User: A glutamate on one of the target's helices takes hydrogen bonds from two antibody serines at once. The target is a DUF6894 domain-containing protein from Methylobacterium, and the binder is an Fv.

Target: MAERYYFRLSSDGETIEDEVGVLAASIAQAEAEALVLIEEFRRAGDLPDAGEGWRMEIHDGAGTVLRTLQLS

Starting Fv: VH: QVQLKQSGPGLVQPGGSLSITCTVSGFSLTKFSIHWVRQSPGKGLEWLGVIRYNGKTEYNTPFTSRLSINKDNSKSQVFFKMNSLQSNDTAIYYCARESISTQGAFLYWGQGTLVTVSA VL: DIQMTQSPVILSVSPGERVSFSCRASQSVSISLHWYQQRTNGSPRLLIKYASSLASGIPSRFSGSGSGTDFTLSINSVESEDIADYYCQQSYGFPLTFGAGTKLELK

The predicted pose of the binder on its target:
Amino acid sequence: MAERYYFRLSSDGETIEDEVGVLAASIAQAEAEALVLIEEFRRAGDLPDAGEGWRMEIHDGAGTVLRTLQLS
Amino acid sequence: QVQLKQSGPGLVQPGGSLSITCTVSGFSLTKFSIHWVRQSPGKGLEWLGVIRYNGKTEYNTPFTSRLSINKDNSKSQVFFKMNSLQSNDTAIYYCARESISTQGAFLYWGQGTLVTVSA
Amino acid sequence: DIQMTQSPVILSVSPGERVSFSCRASQSVSISLHWYQQRTNGSPRLLIKYASSLASGIPSRFSGSGSGTDFTLSINSVESEDIADYYCQQSYGFPLTFGAGTKLELK
């Protein structure tokens, strides 16, 4: 059963919310999509500085963080 | 509610300059990049450049000598300026934004600004 | 630059028919390929991202497939509101590039 997962960018004191999210069959699929997004950020030169502590958090519709991925 | 609203001229003489302001709402320019795309009869949809969240810019190679993109984060405005327009620069010009889950694709678009270069 | 080639230039169909739009990249763009709909006097509307993922709010009659260089957008049962131009766009490399589009019209 597919669920909607959201990709939040987070650092100390700041967040950039993903209000759209993706529909995925599992957290494993959502994580695979997040890795694609991180590559898109990298290719575009839009990757937040790793030294600033930015990370991508995958959360469900209830707000539970299920995975945390480094951007660098 | 994410919105991109564009201003701009309707008519430019050959050799003239184009200035378009993209005013954004529902998000901060310190967190999202703004891209510019035009649509012309001759070349279709054409990516022109981007001003990134941190203020860095990148321009498509044919435009590097005559295109300048700037912004004012506090006013939520992005300024598009292009010089030395010719008739083949007649197009609809758009500002556009990605979303976190749509990196590389443009989920939000301005309404477009028709620019006509008089022959 | 990565060139995106769309075919055909025009598709003429009857309502209820299945249609497919072709997009071919001059080199691999992996799955970094997106589809847009543009109605007369409208801005482009994102339909499909990353080859096959339906964008938010897009009807399920739209679908996408492919990877690498060959991509397909499909509408399984065309409706009158689907009359528009359709464009593919790659984000694998800069400059970002679009296909020339395919016009969908009803017979």

How do they meet?

Reply: All structures and outcomes here are unverified predictions from a model, not measurements. Numbering is sequential along each chain, and residues without VH or VL are the target's.

That glutamate is Glu40, held by VL Ser32 and VL Ser91. VH Arg52 pairs with loop residue Asp46, while VH Ile100 rests among Phe7, Leu9, Ile16, Asp18 and Phe41. This Fv is the first working design, and each round is compared with the working design it edits.

User: With VH p.Tyr108Leu and VL p.Ser32Gly, p.Ser91Arg and p.Tyr92Val, does the Fv retain less predicted affinity?

Reply: Yes, far less, and no reliable pose emerges. Both serine hydroxyls that held Glu40 are gone, as are the tyrosines that met Glu19 and Arg43. Arginine could complement Glu40, but may not fit a serine's space.

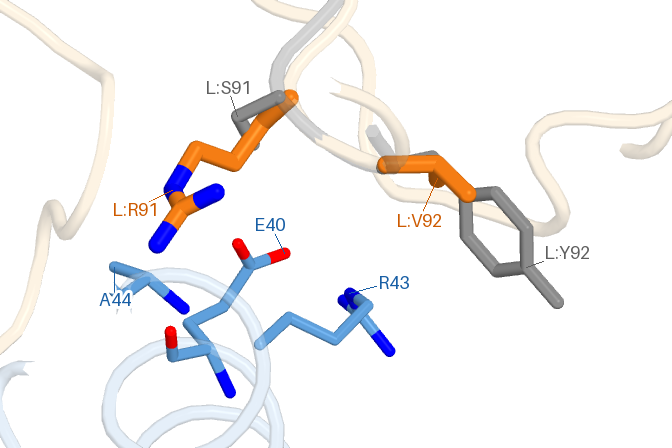
VL p.Ser91Arg and p.Tyr92Val, laid onto the earlier pose, with old side chains gray, new ones orange and target Glu40, Arg43 and Ala44 blue. Only one of the repeated predictions is pictured each time, with dashes for its possible hydrogen bonds; only those that persist from model to model count as bonds in the text.

User: Do VH p.Phe32Leu, p.Ser33Thr and p.Gln103Asn reduce predicted affinity?

Reply: Yes, it seems to decrease. VH Leu32 loses the ring's contact with Ile16, and VH Thr33 loses the bond to Asp46. The shorter VH Asn103 keeps Phe41 and bonds to Asp46, but lets go of Glu40. The working design stays.

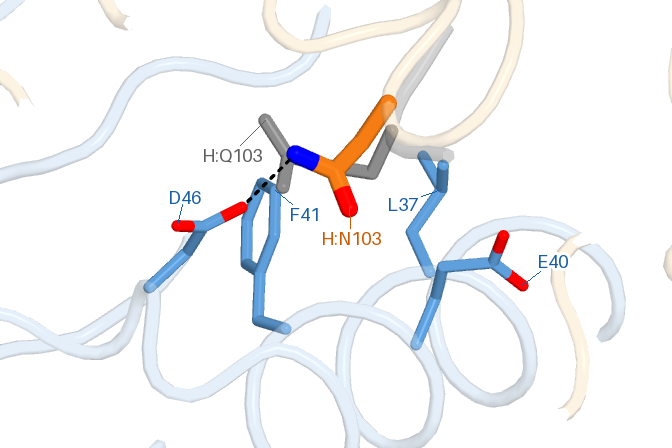
VH p.Gln103Asn near Glu40, Phe41 and Asp46.

User: Classify the predicted effect on binding of VH p.Ser99Asp, p.Ser101Thr and p.Gly104Ser with VL p.Tyr50Asn.

Reply: Greatly decreased, leaving placement uncertain. VH Ser101 bonds to Asp18, and VL Tyr50 covers Val36, Leu37 and Glu40, a surface asparagine can hardly span. The new aspartate near Asp18 may add repulsion.

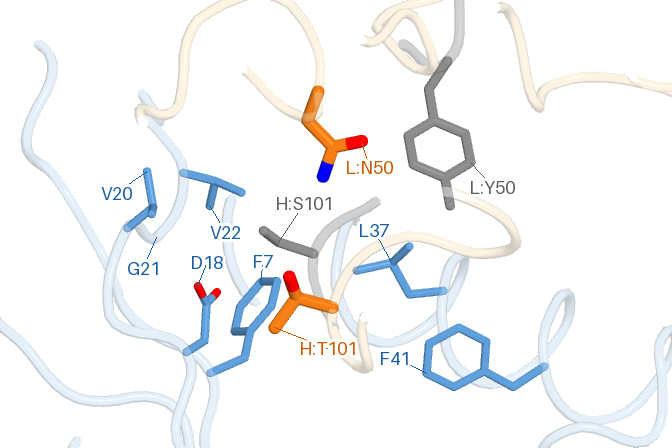
VH p.Ser101Thr and VL p.Tyr50Asn near Phe7, Asp18 and Leu37.

User: Is less affinity expected with VH p.Tyr53Val, p.Gln103Asn and p.Tyr108Gln plus VL p.Ile31Arg?

Reply: Yes, much less, with no dependable pose. The original residues meet Asp46, Glu40 and Phe41, Glu19, and Val36, respectively. A charge beside nonpolar Val36 could be costly, but the edits cannot be separated.

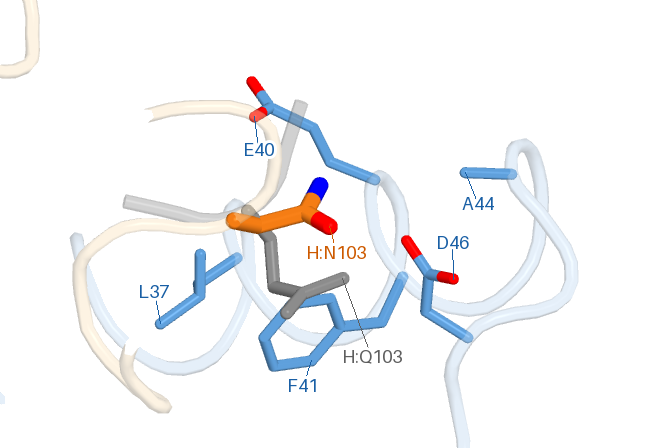
VH p.Gln103Asn near Glu40, Phe41 and Asp46.

User: Do VL p.Ser91Tyr and p.Phe94Tyr lower modelled affinity?

Reply: Yes, sharply, and the complex becomes uncertain. VL Phe94, against Ala44, only gains a hydroxyl. VL Ser91, bonded to Glu40, becomes a bulky ring, which looks the more disruptive change.

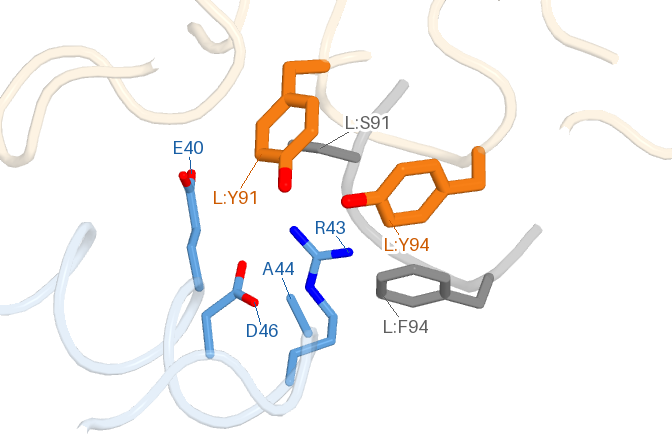
VL p.Ser91Tyr and p.Phe94Tyr near Glu40, Arg43 and Ala44.

User: How would you classify predicted binding after VH p.Arg52Gly and p.Tyr108Ser?

Reply: Greatly decreased, without a trustworthy pose. Glycine cannot replace the arginine's salt bridge to Asp46 or its bond to the Ala44 backbone, and serine is probably too short to reach Glu19.

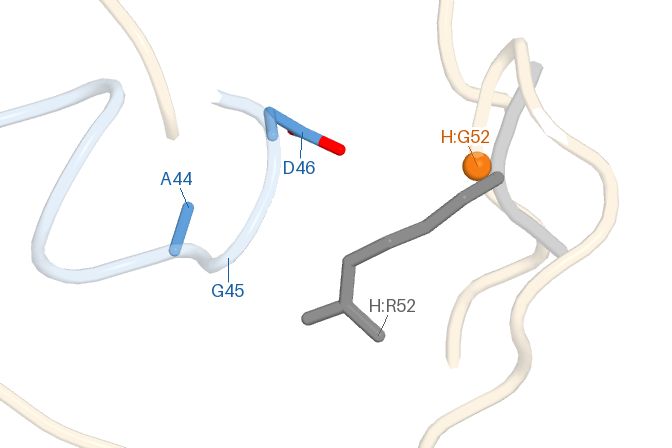
VH p.Arg52Gly, laid onto the earlier pose, near Ala44, Gly45 and Asp46.

User: Does a variant with VH p.Gln103Leu and VL p.Ser53Leu retain less predicted affinity?

Reply: Yes, far less, and its placement is unresolved. VH Gln103 lies against Glu40 and Phe41, while VL Ser53 grazes Glu33. Both edits put purely nonpolar groups near carboxylates, plausibly a poor match.

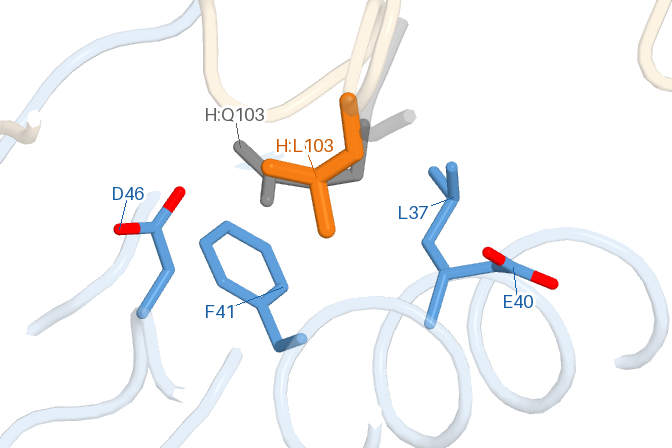
VH p.Gln103Leu near Leu37, Glu40 and Phe41.

User: Do VH p.Arg52Phe and p.Ser101Asn with VL p.Ser91His and p.Tyr92Trp reduce computed affinity?

Reply: Yes, steeply, and no convincing pose remains. The charge facing Asp46 disappears, the serines bonded to Asp18 and Glu40 grow, and a larger ring replaces the one against Arg43. Lost pairing and crowding may both contribute.

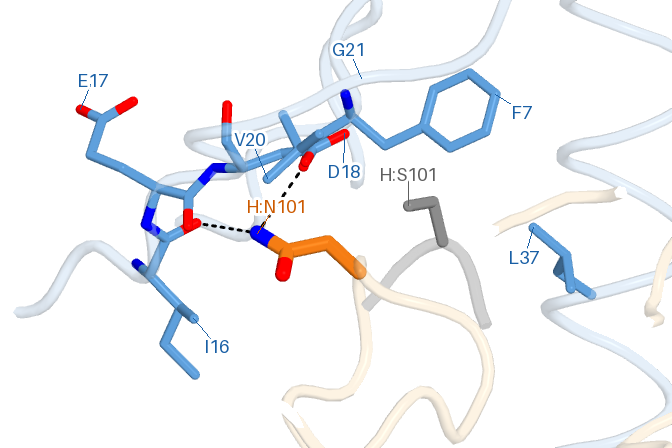
VH p.Ser101Asn near Phe7, Asp18 and Gly21.

User: Classify the predicted effect on binding of VH p.Gln103Tyr with VL p.Phe94Tyr.

Reply: Increased, so this becomes the working design. VH Tyr103 keeps Glu40 and Phe41, extends to Ala44 and hydrogen-bonds to Asp46, while VH Ser33 loses its bond there. A ring tipped with a hydroxyl seems to suit this mixed surface. VL Tyr94 still meets Ala44, and its presence here points to VL Tyr91 as the earlier problem.

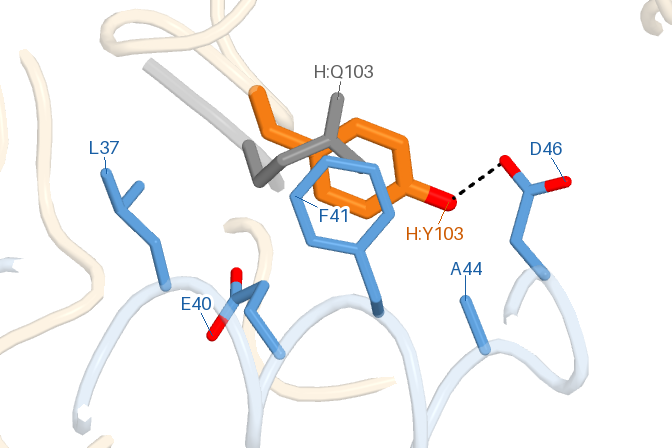
VH p.Gln103Tyr near Glu40, Phe41, Ala44 and Asp46.

User: Is less affinity expected with VH p.Tyr103Gln plus VL p.Ser53Thr and p.Gly93Asp?

Reply: Yes, much less, and the pose is in doubt. The reversal removes the ring spanning Phe41 to Asp46. Yet the starting Fv docks with glutamine, so the VL edits probably matter too, although those positions have little or no target contact.

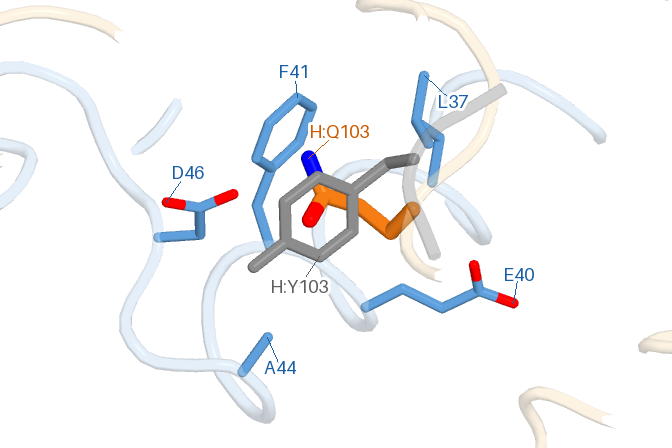
VH p.Tyr103Gln near Glu40, Phe41 and Asp46.

User: Do VH p.Glu98Phe and p.Tyr108Phe with VL p.Ser53Asn lower predicted affinity?

Reply: No, it seems to increase, and all three carry forward. VL Asn53 gains a hydrogen bond to Glu33. VH Phe108 still rests against Glu19 without the tyrosine's bond. VH position 98 makes no lasting target contact either way, though shedding a negative charge may help against this acidic site.

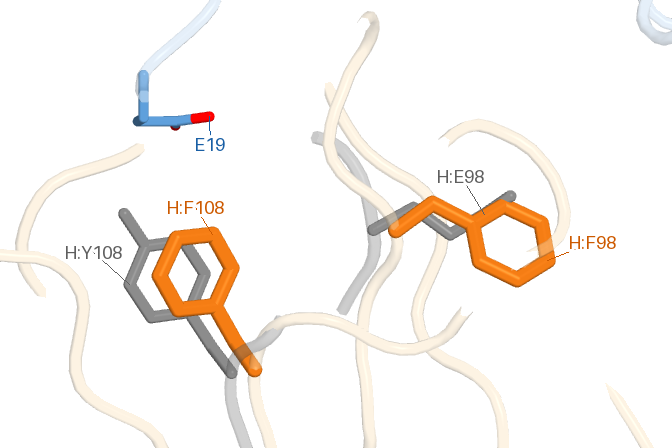
VH p.Tyr108Phe and p.Glu98Phe with Glu19.

User: How does predicted binding change with VH p.Ile100Pro and VL p.Ser91Val?

Reply: It decreases greatly, with no reliable pose. Proline restricts the loop's backbone and probably covers Phe7, Leu9 and Ile16 less well than isoleucine. Valine has no hydroxyl to offer Glu40.

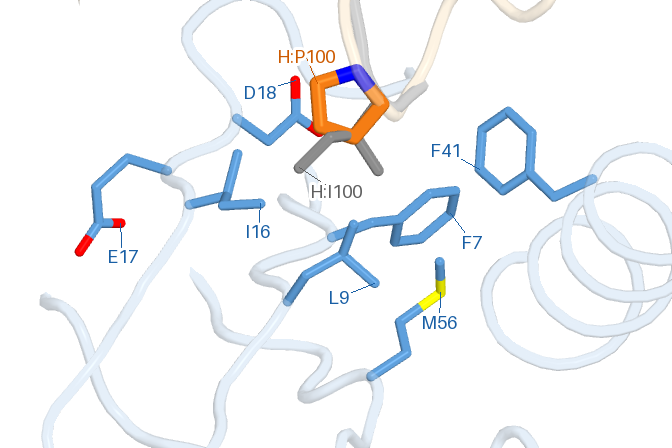
VH p.Ile100Pro near Phe7, Leu9 and Ile16.

User: With VH p.Ser101Ala and p.Phe108Lys, does the Fv retain less modelled affinity?

Reply: Yes, far less. VH Ala101 still touches Phe7 and Gly21, but the serine's hydrogen bonds to Asp18 and the Gly21 backbone vanish. VH Lys108 loses the ring's contact with Glu19 and forms no salt bridge, so opposite charge alone appears insufficient.

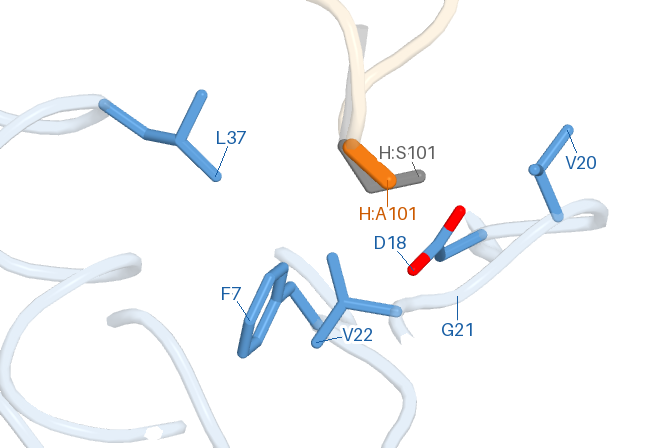
VH p.Ser101Ala near Phe7, Asp18 and Gly21.

User: Do VH p.Arg52Glu and p.Arg97Gly with VL p.Tyr50Phe and p.Ser56Asn reduce predicted affinity?

Reply: Yes, severely. The arginines' salt bridges to Asp46 and Glu19, respectively, both disappear, which is the likeliest cause. VL Phe50 keeps the tyrosine's helix contacts, and VL Asn56 gains bonds to the Gly21 and Leu23 backbone, apparently without compensating.

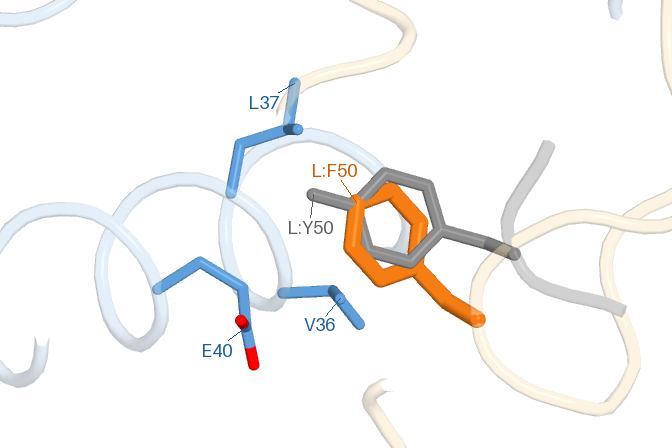
VL p.Tyr50Phe near Val36, Leu37 and Glu40.

User: Classify the predicted effect on binding of VH p.Ser33Asn, p.Tyr53Val and p.Thr102Ser with VL p.Ala55Ser.

Reply: Increased, and all four join the working design. VH Asn33 bonds to Asp46, which the shorter serine no longer reaches, and VH Arg52 regains a bond to the Ala44 backbone. The other three positions touch the target faintly or not at all, so the asparagine is a plausible but unproven cause.

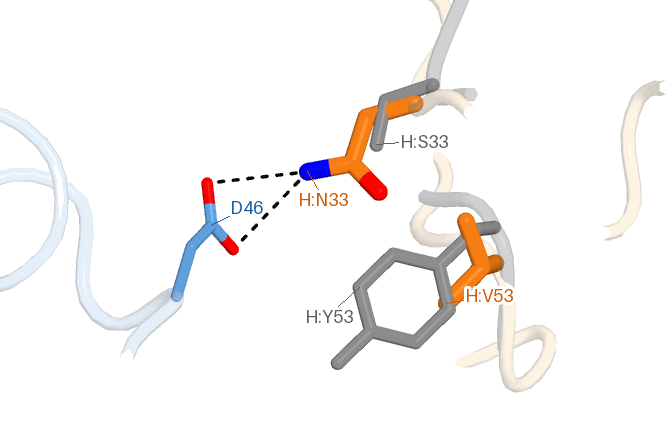
VH p.Ser33Asn and p.Tyr53Val with Asp46.

User: Is less affinity expected with VH p.Phe32Tyr and p.Tyr103Phe plus VL p.Tyr92Phe and p.Tyr94Arg?

Reply: Yes, much less. VH Phe103 stays against the helix but cannot hydrogen-bond to Asp46. VL Arg94 trades contacts with Arg43 and Ala44 for a salt bridge to Asp46. VL Phe92 keeps Arg43, and VH Tyr32 adds bonds to Glu19 and the Glu17 backbone. These contacts do not fully explain so large a drop.

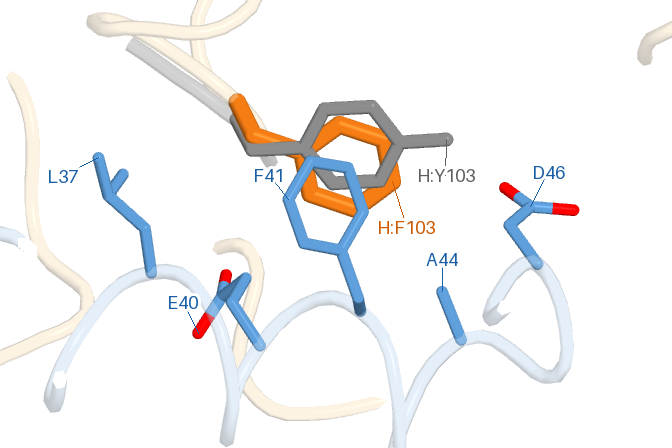
VH p.Tyr103Phe near Glu40, Phe41 and Asp46.

User: Do VH p.Arg97Ser, p.Ile100Phe and p.Tyr103Asp with VL p.Ser56Met lower computed affinity?

Reply: Yes, sharply, and placement becomes unreliable. The arginine paired with Glu19 is gone, phenylalanine may crowd the patch around Phe7 and Leu9, and aspartate brings like charge between Glu40 and Asp46. VL Ser56 only brushes Arg4 and Val20.

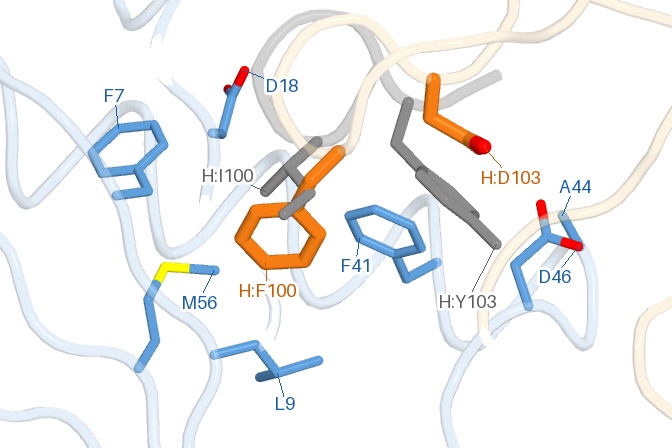
VH p.Ile100Phe and p.Tyr103Asp near Phe7, Leu9, Phe41 and Asp46.

User: Which design comes out best overall?

Reply: The working design from the round that introduces VH Asn33. It is predicted to bind far better than the start, with a confidently modelled interface. It carries VH p.Ser33Asn, p.Tyr53Val, p.Glu98Phe, p.Thr102Ser, p.Gln103Tyr and p.Tyr108Phe, plus VL p.Ser53Asn, p.Ala55Ser and p.Phe94Tyr.

Its sequence: VH: QVQLKQSGPGLVQPGGSLSITCTVSGFSLTKFNIHWVRQSPGKGLEWLGVIRVNGKTEYNTPFTSRLSINKDNSKSQVFFKMNSLQSNDTAIYYCARFSISSYGAFLFWGQGTLVTVSA VL: DIQMTQSPVILSVSPGERVSFSCRASQSVSISLHWYQQRTNGSPRLLIKYASNLSSGIPSRFSGSGSGTDFTLSINSVESEDIADYYCQQSYGYPLTFGAGTKLELK

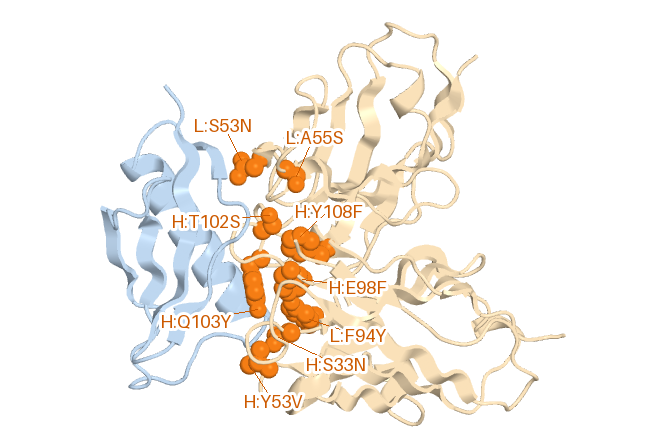
The whole final complex, with the target pale blue, the binder pale orange and side chains that differ from the start as orange spheres.

User: What does this target want from a binder?

Reply: The predictions favor hydrogen-bond donors and well-placed positive charges for its acidic residues: VH Arg52, Asn33 and Tyr103 for Asp46, VH Arg97 for Glu19, and small serines at VH 101 for Asp18 and VL 32 and 91 for Glu40.

They also favor fitted nonpolar surfaces: VH Ile100 against Phe7, Leu9 and Ile16, VH Phe32 against Ile16, and the rings of VH Tyr103 and VL Tyr50, Tyr92 and Tyr94 along the helix.

They argue against enlarging those serines, removing the arginines, stripping the hydroxyls that bond to Asp18, Glu40 or Asp46, and adding acids near the target's own. Since every round combines edits, these preferences for individual positions remain inferences.